# Side-chain changes in a minibinder against ribosomal protein uS15

The site considered here on small ribosomal subunit protein uS15 from Anaplasma marginale poses a mixed chemical problem. Its nonpolar helical surface is interspersed with flexible, positively charged arginines and lysines, so a binder must cover hydrophobic groups while accommodating charges that are costly to remove from water. All structures and outcomes below are computed, and none has been confirmed by experiment.

Target sequence: MSITPAKKSELISEYKVKDGDTGSAYVQCAILSERIRNLTEHLKVHKKDFHCRRGLMVLVCKRRKGLQYVRNKYGNDAYLDLVKRLGIRDVFH

Starting binder sequence: SEEEEDAGLSPEERERRRELRRAKRALMRKYPDELANKRTRDMLDELEDITGNAELFVILFRQYLQQ

Modelled complex:
């Protein structure tokens, strides 16, 4: 399930920070989180859509890598702030 | 505790959370060898949060194990 251009622009604006590299990683994780939400809602209705199941797992792994990048490059405090803003739990506890 | 986590939730949300916890315990009982791996335990936790639905949670976790 793809993300609408309007929602993408909203997420870019919300997660954009003045530091370009940090802002890019934050924005990417936010976009991935919205795509994950949309695919999950689709799968609740269409449980046998195996292509979508595989796609969801790819997005989850990509978001985990993005979060790991933030944690490694910008520290644990930046990572914890990001996961709190995204509304997800700490995936590396 | 489960009681503390469920405080303030509607009856429907409490039941949904109980069903999720039941499903998680059942998966942990069924796949102990697989869940000895930390990455697999982390995926279990993440899928629980993402899905919020016991049926989909079990389906996706089993699919993850088959890859």

The 67-residue binder meets the target mainly through helices 4 and 5. Each candidate is built on the current lead, initially the starting binder, and compared with it. Changes carry forward only when a candidate becomes the lead.

## 1. E48R

Glu48, in binder helix 4, forms a salt bridge with target Arg89. With arginine here, predicted affinity is higher, and the candidate becomes the current lead. Arg48 places its own positive charge near Arg89, while binder Lys24 no longer lies close to that residue. These contacts do not readily explain the gain.

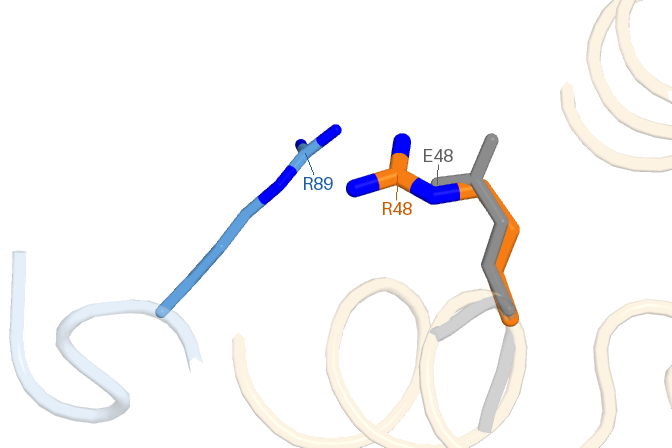
E48R beside target Arg89, with the old side chain in gray, the new one in orange and the target in blue. Throughout, dashed lines are the polar contacts of just the one model drawn; some don't hold up in repeat predictions, and the text doesn't count them.

## 2. D49W

Binder Asp49, in helix 4, rests against target Arg89 and pairs with its charge. The tryptophan variant is predicted to bind more weakly. Trp49 still touches Arg89 but cannot form a salt bridge, which probably accounts for the loss.

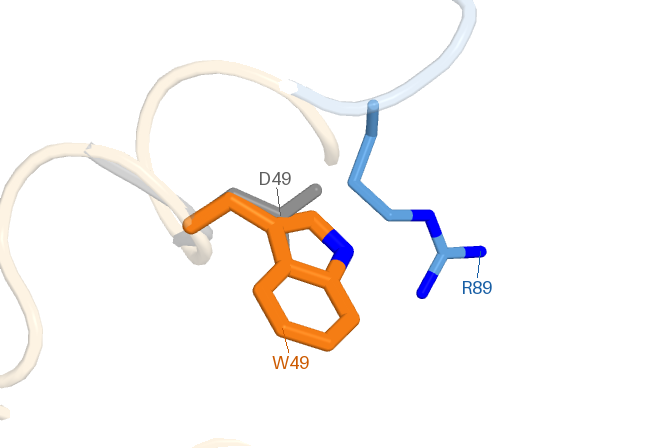
D49W beside target Arg89.

## 3. D45L

Asp45 in binder helix 4 only grazes target His93. Leucine is predicted to be neutral. It makes similarly marginal contact with target Arg89, suggesting that this position is too peripheral to matter much.

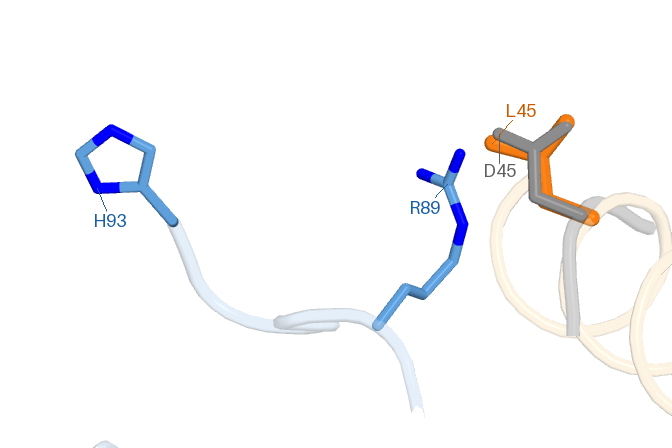
D45L with target Arg89 and His93.

## 4. D42E and Q66S

Binder Asp42, in helix 4, scarcely reaches target Arg64, Val91, Phe92 and His93, while binder Gln66, in helix 5, has no lasting contact. The candidate is predicted to bind far more tightly and becomes the current lead. Glu42 forms a salt bridge with Arg64 and lies against Phe92, whereas Ser66 remains disengaged. Glutamate's extra methylene plausibly supplies the needed reach, although this comparison does not separate the changes.

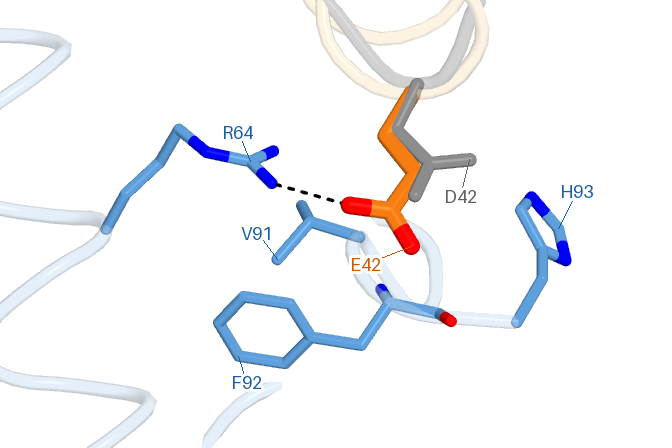
D42E with target Arg64, Val91, Phe92 and His93.

## 5. E34R and A36K

Neither Glu34 nor Ala36, in binder helix 3, consistently touches the target. Predicted affinity is essentially unchanged when both become basic. The new side chains also stay clear, so their charge is probably too remote to count.

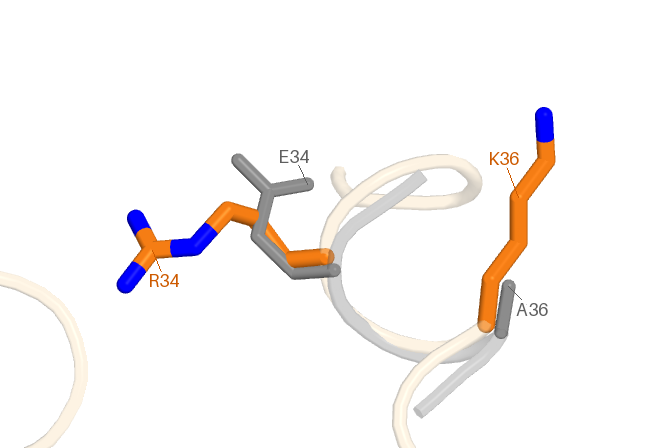
E34R and A36K, with no target residue near enough to show.

## 6. A7E, E42D and R48A

Binder Ala7 occupies a loop without stable target contact. In helix 4, Glu42 engages target Arg64 and Phe92, and Arg48 lies near target Arg89. Together the changes are predicted to be strongly deleterious. Asp42 loses the salt bridge and the Phe92 packing, while Glu7 and Ala48 hold no contact. Shortening residue 42 is a likely cause, though it is not isolated here.

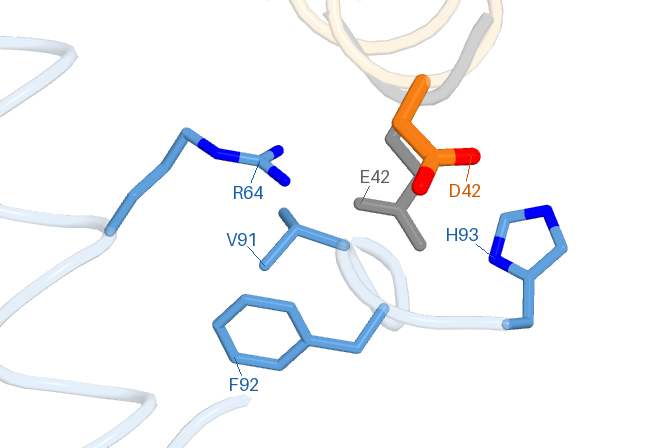
E42D with target Arg64, Val91, Phe92 and His93.

## 7. M43D and L47M

Met43 and Leu47, in binder helix 4, cover target Val60 and Met57, respectively. This candidate is predicted to bind much worse. Met47 keeps the Met57 contact, but Asp43 leaves Val60 and pairs with target Arg64, while binder Glu42 loses its hold on target Arg64 and Phe92. The new acid may both sacrifice nonpolar packing and compete with its neighbor, although L47M could contribute.

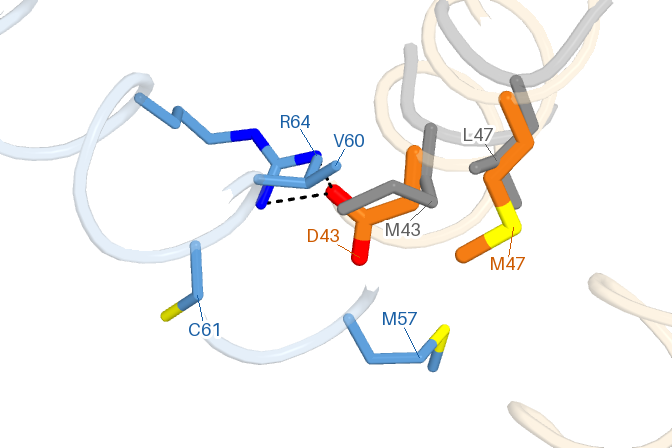
M43D and L47M with target Met57, Val60, Cys61 and Arg64.

## 8. R39K

Binder Arg39, in helix 4, brushes target Arg64. Lysine is predicted to be tolerated, without gain. Its contact is equally faint and its charge the same, which probably explains the indifference.

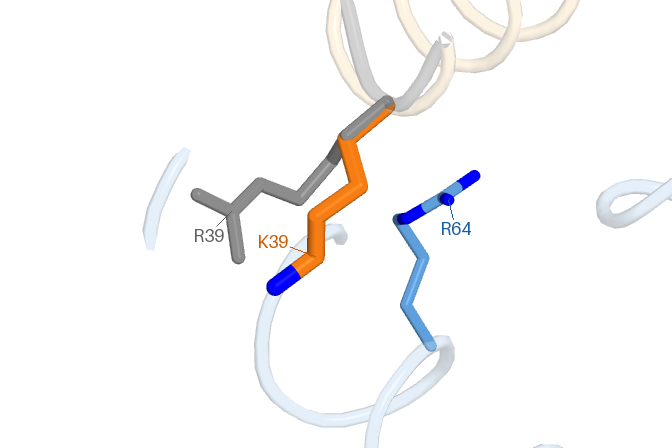
R39K beside target Arg64.

## 9. E46L, D49W and L56W

In binder helix 4, Glu46 forms salt bridges with target Arg63 and Arg64, and Asp49 with target Arg89. Binder Leu56, in helix 5, sits against target Leu43. Predicted affinity is far lower after these changes. No reliable bound arrangement emerges, so new contacts cannot be assigned. Lost charge pairing and added bulk are both plausible causes.

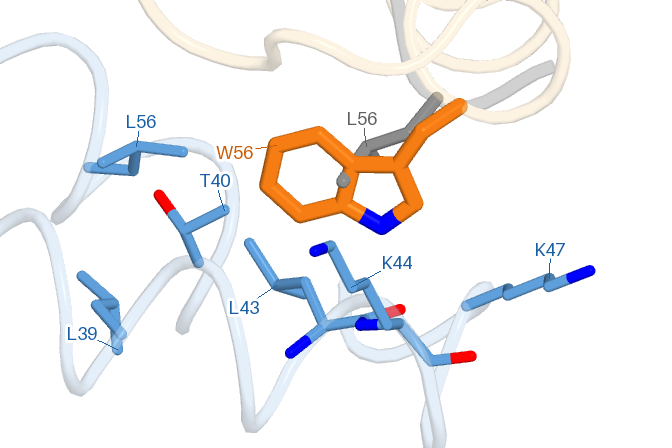
L56W with target Leu39, Thr40, Leu43, Lys44, Lys47 and Leu56.

## 10. N53D

Asn53, in the loop between binder helices 4 and 5, lightly touches target Lys44 and Lys47. The change is predicted to be neutral. Asp53 nevertheless packs against Lys44 and forms a salt bridge with Lys47. The cost of stripping water from the charges may offset their attraction.

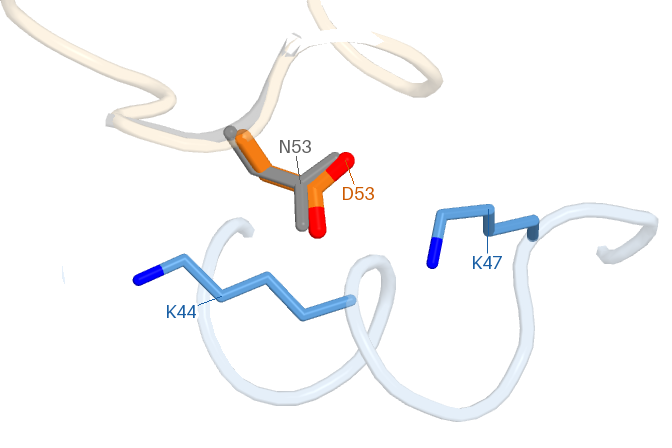
N53D with target Lys44 and Lys47.

## 11. S1G, E34K and Q63M

The binder's terminal Ser1 and helix 3 Glu34 lack persistent contacts, while its helix 5 Gln63 lies against target Arg53. Predicted affinity stays about level. Gly1 and Lys34 remain free, and Met63 spreads across target Arg53, Arg54 and Met57. The broader packing apparently adds little.

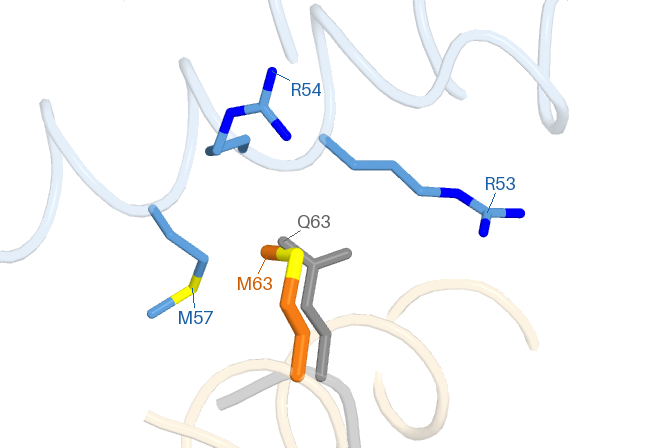
Q63M with target Arg53, Arg54 and Met57.

## 12. S1G, E19R and I59L

Binder Ile59, in helix 5, leans on target Arg53, whereas binder Ser1 and Glu19 (helix 2) have no regular partner. The combination is predicted to be neutral. Leu59 preserves the Arg53 contact and the other new residues stay disengaged, suggesting that either aliphatic isomer fits.

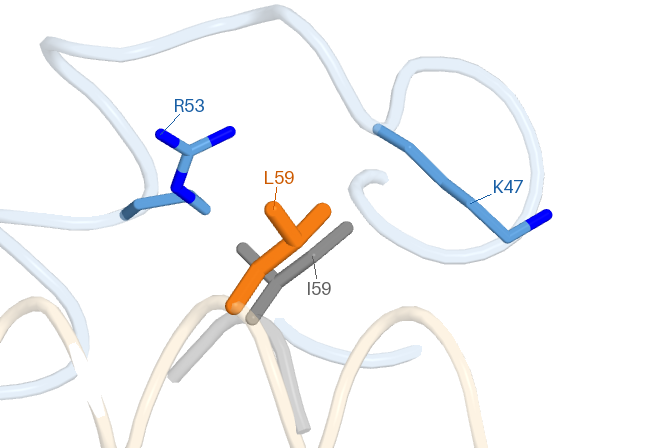
I59L with target Lys47 and Arg53.

## 13. E46D

Binder Glu46 pairs with target Arg63 and Arg64 and also touches target Val91. The shorter acid is predicted to be tolerated, with little net effect. Asp46 keeps the Arg64 salt bridge and settles against target Val60. Retaining the charge may suffice, even though binder Glu42 loses its packing with target Phe92.

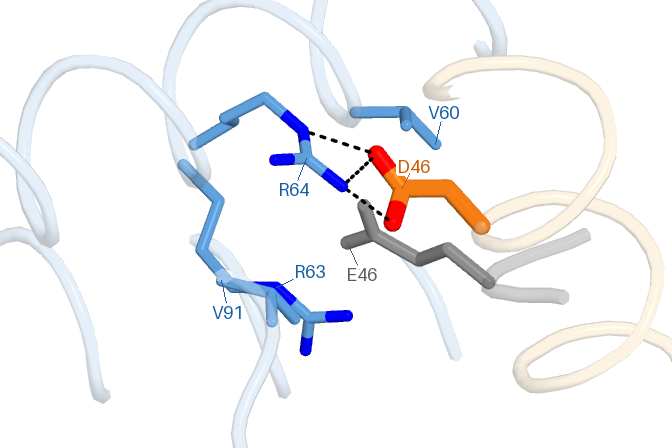
E46D with target Val60, Arg63, Arg64 and Val91.

## 14. R48M and Q63M

Binder Arg48 sits near target Arg89, and binder Gln63 against target Arg53. Methionine at both positions leaves predicted affinity much the same. Met48 has no stable contact, and Met63 again extends to target Arg54 and Met57. The benefit of E48R may therefore owe more to removing glutamate than to adding arginine.

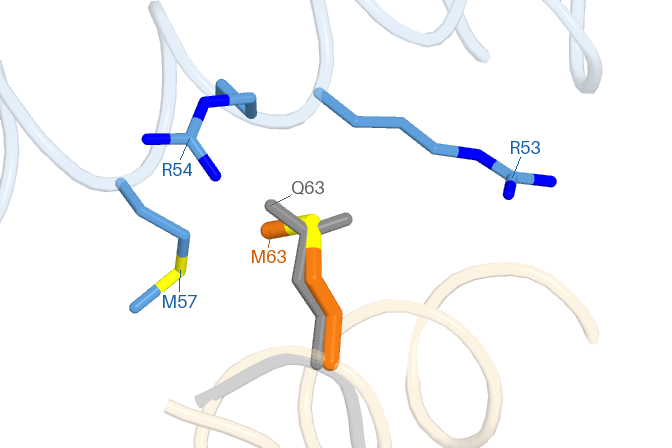
Q63M with target Arg53, Arg54 and Met57.

## 15. I59L and Q63M

Ile59 and Gln63, a turn apart in binder helix 5, both touch target Arg53. Their joint replacement is predicted to be neutral. Both new residues keep that contact, and Met63 adds target Arg54 and Met57. This stretch seems to accept similar-sized side chains without rewarding extra packing.

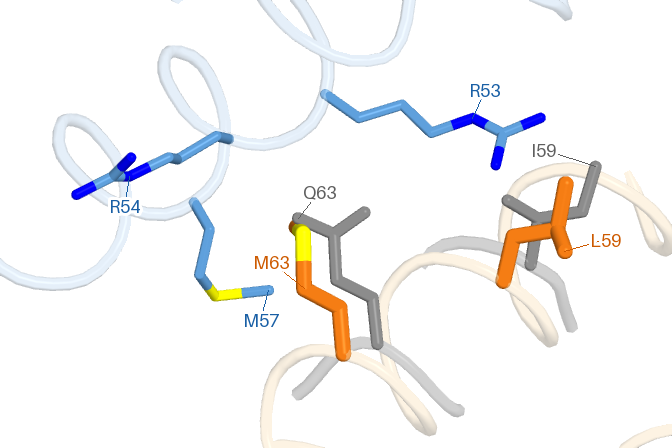
Q63M and I59L with target Arg53, Arg54 and Met57.

## 16. E42D

Binder Glu42 pairs with target Arg64 and rests on target Phe92. With aspartate as the only change, the binder is predicted to bind far more weakly. Asp42 has only a backbone hydrogen bond with Arg64, and binder Lys38 loses its hydrogen bond to the Phe92 backbone. Because charge is conserved, reach is the likely explanation, which also supports a central role for position 42 in candidates 4 and 6.

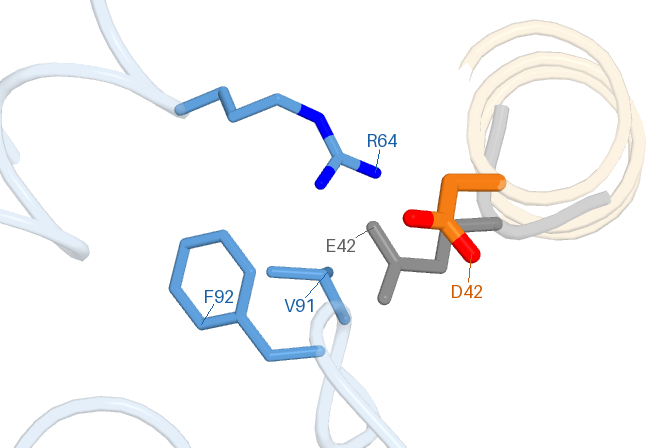
E42D with target Arg64, Val91 and Phe92.

## 17. E46R and I59D

Binder Glu46 bridges target Arg63 and Arg64, while binder Ile59 packs against target Arg53. The changes are predicted to be severely damaging. Arg46 hydrogen-bonds to the backbone of target Arg89 but brings positive charge near Arg63. Asp59 trades packing for a backbone hydrogen bond with Arg53. Repulsion and lost nonpolar contact could each contribute.

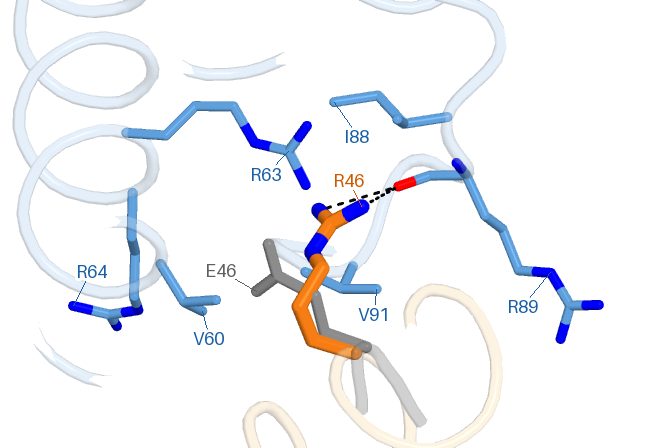
E46R with target Val60, Arg63, Arg64, Ile88, Arg89 and Val91.

## 18. E19R, A36K and N53E

Binder Glu19 and Ala36 make no sustained contact, and the loop residue Asn53 skims target Lys44 and Lys47. The candidate is predicted to bind slightly better and becomes the current lead. Glu53 forms a salt bridge with Lys47, and binder Leu56 and Ile59 gain packing against Lys44 and Lys47, respectively. Arg19 and Lys36 stay clear of the target. Glu53 may help, but it is not tested alone, and aspartate made the same pairing without benefit.

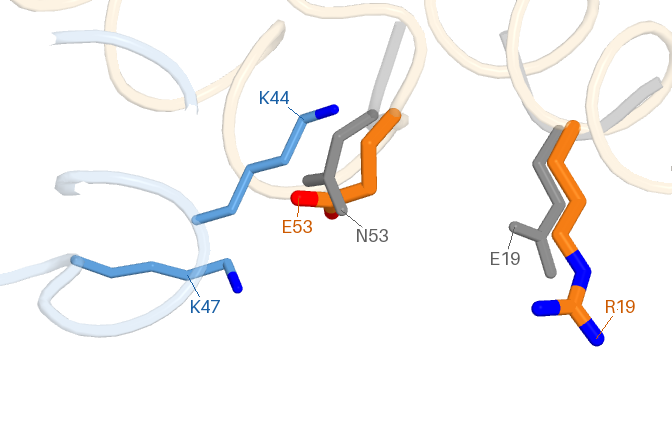
N53E and E19R, shown with target Lys44 and Lys47.

## 19. E46Q

Binder Glu46 retains its salt bridges with target Arg63 and Arg64 in the current lead. With glutamine, predicted affinity is slightly lower. Gln46 still touches target Val91 but loses the charge pairing. As the side chains are similar in shape, the charge itself appears to contribute modestly.

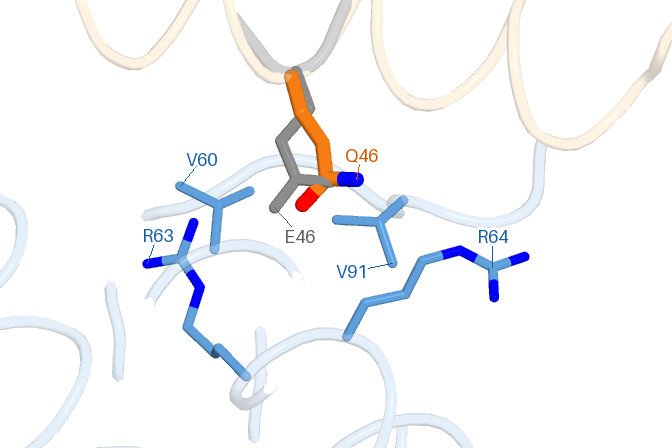
E46Q with target Val60, Arg63, Arg64 and Val91.

## What the predictions favor

Candidate 18 is the best design overall. It carries E19R, A36K, D42E, E48R and N53E and is predicted to bind far more tightly than the starting binder, with a confidently modelled interface.

Final sequence: SEEEEDAGLSPEERERRRRLRRAKRALMRKYPDELKNKRTREMLDELRDITGEAELFVILFRQYLSQ

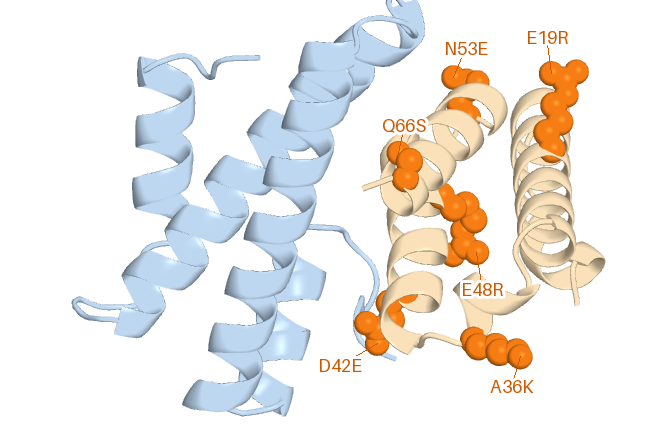
The final complex, with the target in pale blue, the binder in pale orange and side chains that differ from the start as orange spheres.

The predictions favor acids on binder helix 4 that reach the target's arginines. The clearest preference is glutamate at position 42, facing target Arg64 and Phe92. Position 46 accepts either acid, and position 49 prefers aspartate to tryptophan beside target Arg89. Salt bridges are not automatically useful, however: arginine outperforms glutamate at 48, and an acid at 53 offers at most a slight gain.

Nonpolar residues complete the modelled interface. Binder Met43, Leu47 and Ile50 cover target Ile36, Thr40, Met57 and Val60, while binder Leu56, Ile59, Leu60 and Tyr64 lie along target Leu43, Lys44, Lys47, Arg53 and Met57. None of these is changed alone, so their individual importance is inferred.

The predictions argue against shortening Glu42 or replacing Asp49 with a bulky aromatic residue. On the weaker evidence of combined changes, they also disfavor a basic or nonpolar residue at 46, tryptophan at 56, and acids at the packing positions 43 and 59.